The target is a CdiI immunity protein domain-containing protein from Rhizobiaceae.

Target sequence: MANNYYDGTGVLVLDAVTPIINALFEGYALDADYPGSGDAYIALVAESNSPDWDDIMQNLLDLAEAWSIPVSNREEPTIQSVLRDFVSFFGPSDQGRLAQLLHLIEHHTFDNEADLEELFLIATCFNDGHNLTAVKFEGCWHCDKPRLFEFGGNSIFISRRLNLSIDTSRPLEMFDNLHQALVDNDLPAAAALIVNETTRLLAGVADPEAQATLRKLVAERLLQSPSPAP

Starting binder: SSRLERLLEDPNPTFEEVREVFLEMIQEFIDRGLVRTKDYNRLLKKYGWFKKAHAKGATPKMLRNYLRWAAKVYYRVMNR

Predicted starting complex, target first:
């Protein structure tokens, strides 16, 4: 029998680790003092820590008590009801971010573990002075036995302007497909694969107008003759 | 497990019943050699919240919420 592990570390980029940041990111082994200079350490280590929604809910309930935030359902609270209580307390902020949070509350099951994208969204709606601007995180998955294609890694960058991740499993599939298209002398298929990857990068740009402009600029540069090395 | 299922549906649980079932879940993880898993750590953390809530005067029904949340972890492991 083999065990699979994911271990990762990263940082929250912010002005200060506040009670909201502590409540949301405790399950990621948050260290407010390391590495410093606007970065706060987070980690996800297999068999060590878990960013459990029920624990996040309890942290928020403790904070609601400390801040005298009215709790709508004390007898059987849910993460959804507690998040709504915090939405009421913080009031309107960025209407686009709030709409995304309300959509999350209504459609997410909140089973098990919170991911960084969800926590970033919630944190940016509940800004108690932290001014969280980005999450940068990288990790690896591995097997305790040398199983084929069970070793790899990923990188994640989340901000209000950019949400991108990559991992090592997808490039191999894309490379196989590109290689096969070249073997078949099917340049239209090869081009489609390359365009798909560019489109994935562009899709990470949050502002639709910026994304559309970037798409045009990239297309224009690709049609020009390659420039000499910069 | 049957005692857990009955207690989760009990309209009038007692503190002793909730605590006993919680400890039985924890002991089952110990008995099965699962004490080095993140799921065991999740279970223990919910028991910690249970104890804190009891110290603050939570009712047996409110304390059962922590048992309900812990049961989600328990069933995921025990039903694998």
């Amino acid at each position: 029998m083999a065990n699979n592990y994911y271990d990762g570390t990263g940082v929250l980029v912010l002005d200060a680790v506040t009670p909201i940041i502590n409540a949301l990111f405790e399950g990621y082994a948050l260290d407010a003092d390391y590495p410093g200079s606007g970065d706060a350490y987070i980690a996800l280590v297999a068999e060590s820590n878990s960013p459990d929604w029920d624990d996040i809910m309890q942290n928020l309930l403790d904070l609601a008590e400390a801040w005298s935030i009215p709790v709508s359902n004390r007898e059987e609270p849910t993460i959804q009801s507690v998040l709504r209580d915090f939405v009421s307390f913080f009031g309107p902020s960025d209407q686009g971010r709030l709409a995304q949070l309300l959509h999350l509350i209504e459609h997410h099951t909140f089973d098990n573990e919170a991911d960084l994208e969800e926590l970033f969204l919630i944190a940016t709606c509940f800004n108690d002075g932290h001014n969280l601007t980005a999450v940068k995180f990288e990790g690896c998955w591995h097997c305790d036995k040398p199983r084929l294609f069970e070793f790899g890694g990923n990188s994640i960058f989340i901000s209000r302007r950019l949400n991108l991740s990559i991992d090592t499993s997808r490039p191999l599939e894309m490379f196989d497909n590109l290689h096969q298209a070249l073997v078949d002398n099917d340049l239209p298929a090869a081009a489609a694969l390359i365009v798909n990857e560019t489109t994935r990068l562009l899709a990470g740009v949050a502002d639709p107008e910026a994304q559309a402009t970037l798409r045009k600029l990239v297309a224009e540069r690709l049609l020009q003759s390659p420039s000499p090395a910069p | 497990s049957s005692r857990l299922e009955r207690l989760l549906e009990d309209p009038n649980p007692t503190f002793e019943e909730v605590r006993e079932v919680f400890l039985e879940m924890i002991q089952e993880f110990i008995d099965r050699g699962l004490v080095r898993t993140k799921d065991y750590n999740r279970l223990l953390k919910k028991y910690g919240w249970f104890k804190k809530a009891h110290a603050k005067g939570a009712t047996p029904k409110m304390l059962r919420n922590y048992l309900r949340w812990a049961a989600k972890v328990y069933y995921r492991v025990m039903n694998r």

Every structure and outcome here is a computed prediction, untested by experiment.

Q: Is there any binding benefit from glutamate in place of the binder's Arg42 and leucine in place of its Met62?

A: None. They are a large predicted liability. Arg42 forms a salt bridge with target Asp52, and Met62 rests against target Glu75. The variant cannot be placed reliably, so charge repulsion is only a guess. The starting binder remains the template, the best design so far, on which each variant is built.

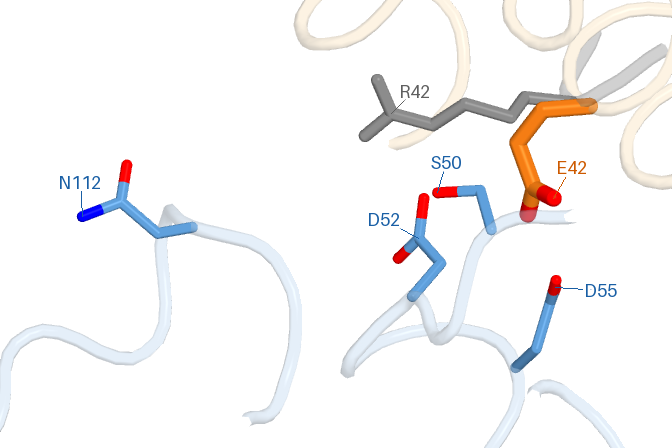
Glutamate (orange) in place of Arg42 (gray), with target Ser50, Asp52 and Asp55 in blue. Only one of the repeated predictions is pictured each time, with dashes for its possible hydrogen bonds; a bond that most other predictions lack is treated as absent in the text.

Q: Do arginines in place of Lys46 and Lys52 improve recognition of the target?

A: Yes, predicted recognition improves, and both changes enter the template. Position 46 still pairs with target Asp52 and Asp55, and position 52 with target Asp62. Binder Lys38 trades a salt bridge for hydrogen bonds to the target's backbone. Neither change can be credited alone.

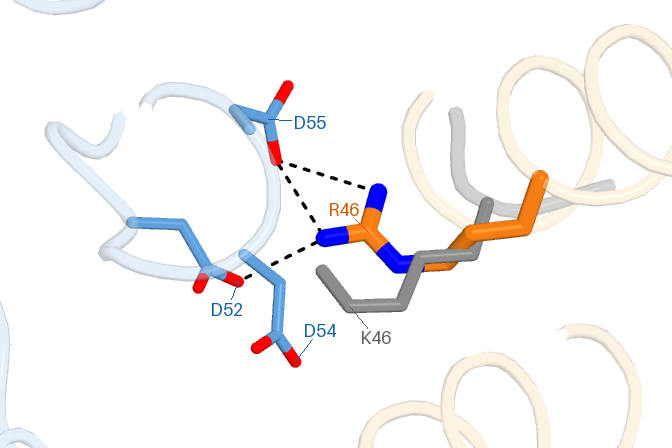
Arginine in place of Lys46, with target Asp52, Asp54 and Asp55.

Q: True or false: with glutamate in place of Lys38 and tryptophan in place of Tyr66, the variant binds less well than the template.

A: True, it is predicted to bind far less well. Lys38 hydrogen-bonds to the backbone of target Ala46 and Asn49, while Tyr66 grazes target Gln58. No dependable binding arrangement emerges, and either change could be responsible.

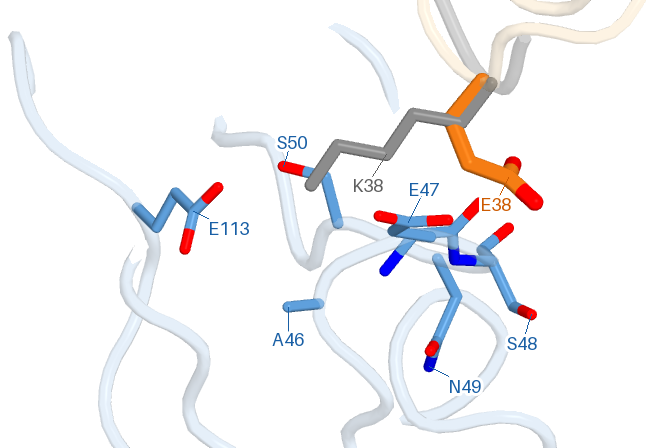
Glutamate in place of Lys38, overlaid on the template's pose, with target Ala46 through Ser50.

Q: Is arginine in place of Trp69 likely to hurt the interaction?

A: No, it is predicted to help greatly, and it joins the template. Arginine keeps tryptophan's packing against target Asp54 and Met57, adding a salt bridge to Asp54 and a hydrogen bond to target Gln58. Its long stem apparently stands in for the ring, while its charged tip suits the acidic surroundings.

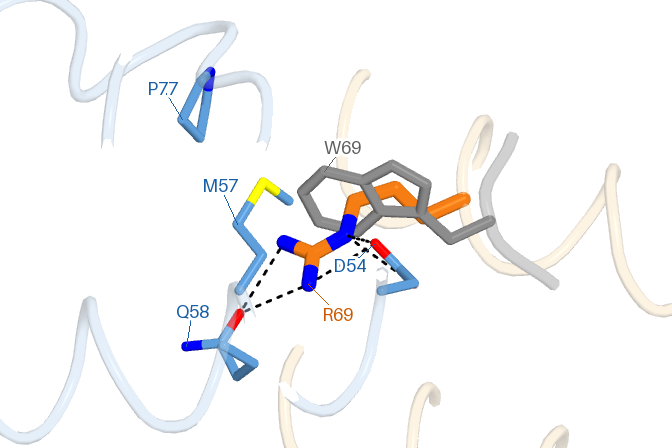
Arginine in place of Trp69, with target Asp54, Met57 and Gln58.

Q: Does binding benefit from glutamate in place of Lys56?

A: No, it is a predicted liability. A salt bridge with target Glu65 gives way to neighbouring negative charges, which presumably repel.

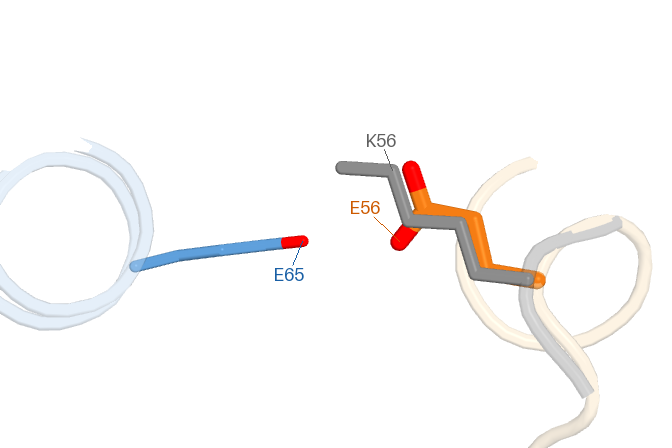
Glutamate in place of Lys56, with target Glu65.

Q: Does arginine in place of Lys45 confer improved recognition?

A: No, modelled recognition worsens. Lysine bridges target Glu26 and Asp55, whereas arginine keeps only Asp55. The charge is unchanged, so shape seems to matter here.

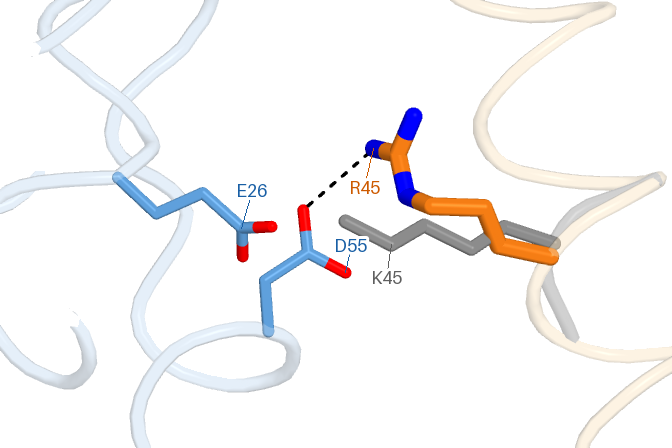
Arginine in place of Lys45, with target Glu26 and Asp55.

Q: True or false: with arginine in place of Lys61, binding falls short of the template's.

A: False; predicted binding is about the same, and the template keeps lysine. Lys61 lies against target Glu75 and Glu76. Arginine forms salt bridges with both, yet these bring no evident advantage.

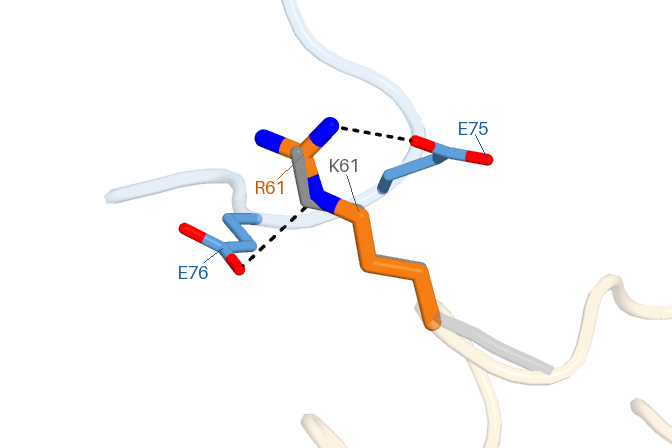
Arginine in place of Lys61, with target Glu75 and Glu76.

Q: Would tyrosine in place of Met62 hurt the interaction?

A: Yes, the predicted harm is large. Tyrosine keeps methionine's contact with target Glu75 and reaches target Arg74, but binder Thr59, Lys61 and Arg64 lose contacts with that loop. The rigid ring may crowd a spot that flexible methionine fits.

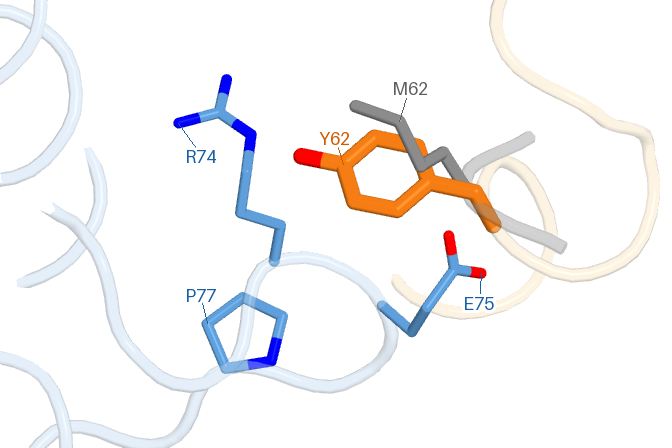
Tyrosine in place of Met62, with target Arg74, Glu75 and Pro77.

Q: Any binding benefit from glutamine in place of Arg46 and leucine in place of Arg52?

A: None; the computed penalty is severe. Arg46 pairs with target Asp52, Asp54 and Asp55, and Arg52 with target Asp62. Neutral replacements cannot form those salt bridges, which may be why no convincing complex appears.

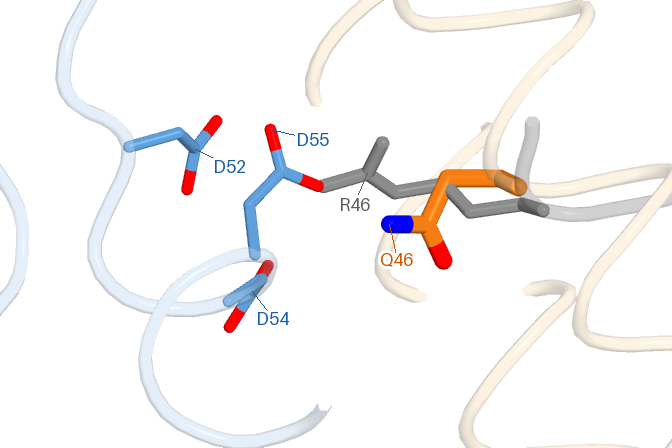
Glutamine in place of Arg46, with target Asp52, Asp54 and Asp55.

Q: Does recognition improve with tyrosine in place of Arg42 and histidine in place of Arg68?

A: No, it is predicted to worsen. Position 42 exchanges its salt bridge to target Asp52 for a hydrogen bond to the backbone of target Ser50. Position 68 loses its bridge to target Glu76 and finds no lasting partner. The lost charges probably outweigh the new contacts.

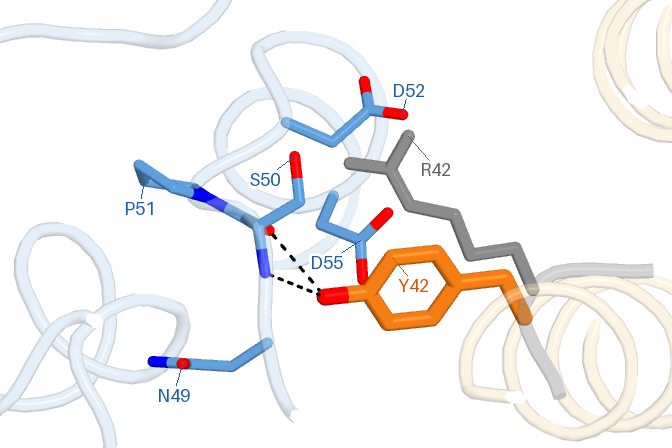
Tyrosine in place of Arg42, with target Ser50 and Asp52.

Q: True or false: asparagine in place of Lys45 and glycine in place of Arg52 weaken binding.

A: True, predicted binding is far weaker, and the variant's placement is uncertain. The original side chains form salt bridges with target Glu26, Asp55 and Asp62. Losing them could explain the result, and glycine may also loosen the binder's helix.

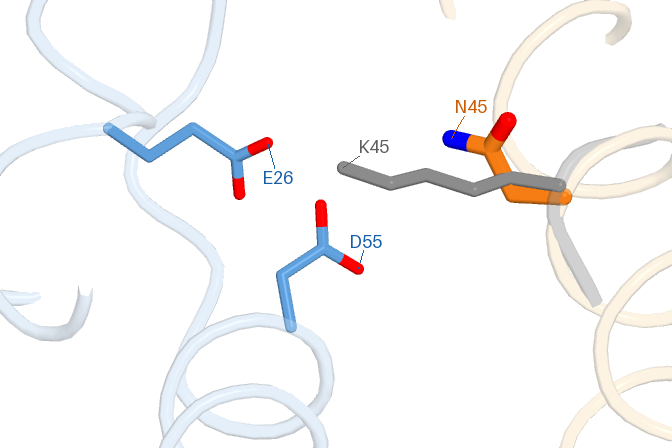
Asparagine in place of Lys45, overlaid on the template's pose, with target Glu26 and Asp55.

Q: Could you say whether methionine in place of Arg46 and serine in place of Asn65 hurt the interaction?

A: Yes, they are expected to hurt it badly. Methionine gives up arginine's salt bridges and merely brushes target Asp54. Asn65 sits against target Glu76, whereas the shorter serine only skims that loop. Either loss may contribute.

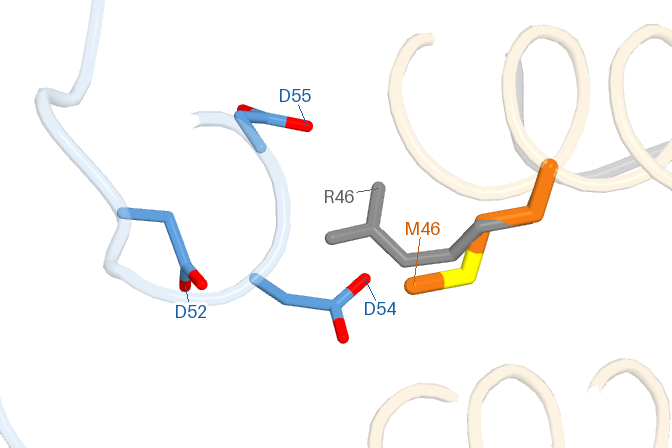
Methionine in place of Arg46, with target Asp52, Asp54 and Asp55.

Q: Any binding benefit from tyrosine in place of Trp49?

A: None; it is a modelled liability. Tryptophan covers target Asp54, Asp55 and Gln58. Tyrosine hydrogen-bonds to Asp55 but packs only against Gln58, and binder Lys45, Arg46 and Arg64 lose salt bridges. The broader ring may help seat the binder.

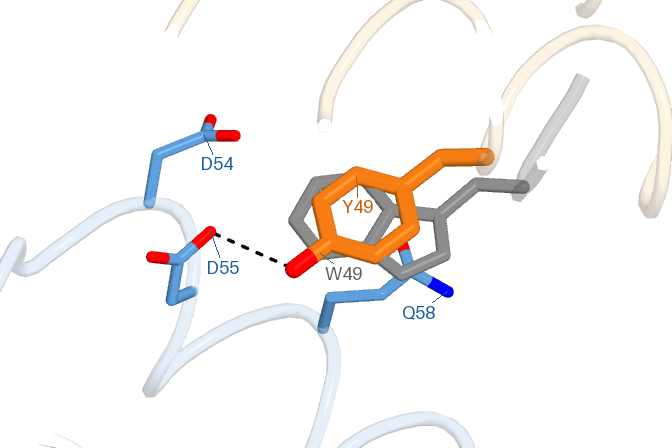
Tyrosine in place of Trp49, with target Asp54, Asp55 and Gln58.

Q: Do lysine in place of Arg46 and leucine in place of Arg76 improve recognition?

A: No, predicted recognition worsens sharply. Lysine keeps the bridges to target Asp52 and Asp54 but misses Asp55, and binder Trp49 loses packing. Arg76 only grazes target Asp111, and leucine has no stable contact. Position 46 seems the likelier cause, though the charge lost at 76 could also matter.

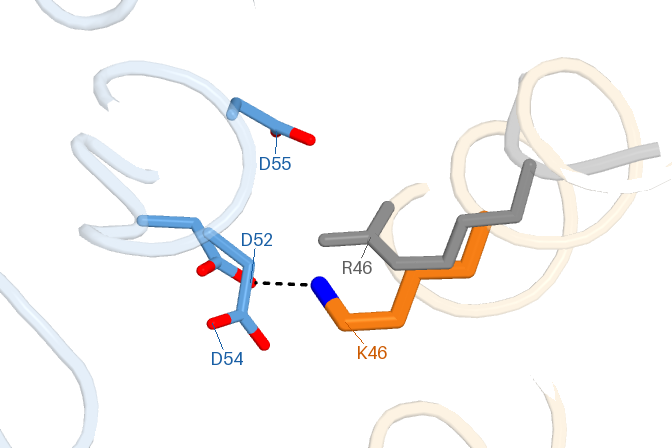
Lysine in place of Arg46, with target Asp52, Asp54 and Asp55.

Q: True or false: with histidine in place of Tyr66, the variant no longer binds as well as the template.

A: True, computed binding is much poorer. Tyrosine hydrogen-bonds to target Gln58, which histidine scarcely reaches, probably because it is shorter. Binder Asn65 and Arg68 also lose contacts with target Glu76, and gains elsewhere apparently fail to compensate.

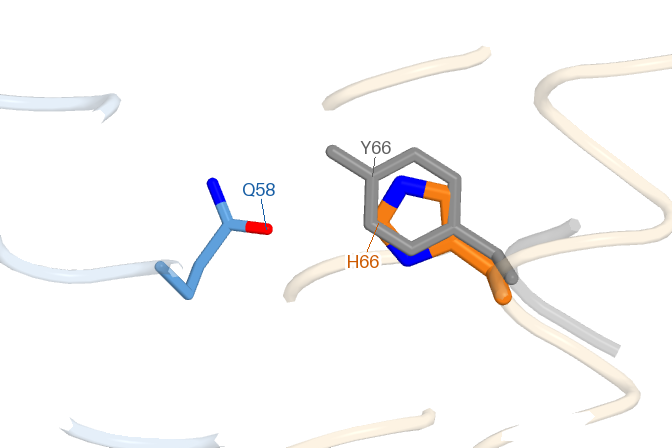
Histidine in place of Tyr66, with target Gln58.

Q: Which design is best overall?

A: The one with arginines in place of Lys46, Lys52 and Trp69, the only changes carried forward. It is predicted to bind far better than the starting binder, with a confidently modelled interface.

Final binder: SSRLERLLEDPNPTFEEVREVFLEMIQEFIDRGLVRTKDYNRLLKRYGWFKRAHAKGATPKMLRNYLRRAAKVYYRVMNR

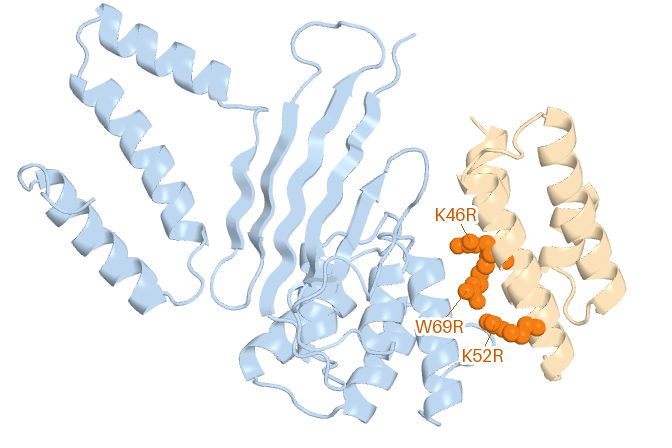
The final complex, with the target pale blue, the binder pale orange and the changed side chains as orange spheres.

Q: What does this target want from a binder?

A: The predictions favor positive side chains facing its acidic surface. On the binder's third helix, Arg46 meets the target's Asp52, Asp54 and Asp55, supported by Lys38, Arg42, Lys45, Arg52 and Lys56, while Trp49 supplies broad packing. On the fourth, Arg69 combines packing with charge, Tyr66 hydrogen-bonds to target Gln58, and flexible Met62 sits with Lys61, Arg64, Asn65 and Arg68 against target Glu75 and Glu76.

The predictions discourage acidic or neutral replacements for the salt-bridging residues, smaller rings at 49 and 66, and a bulky ring at 62. Lysine and arginine are not always interchangeable: 45 prefers lysine, 46 appears to prefer arginine, and 61 accepts either.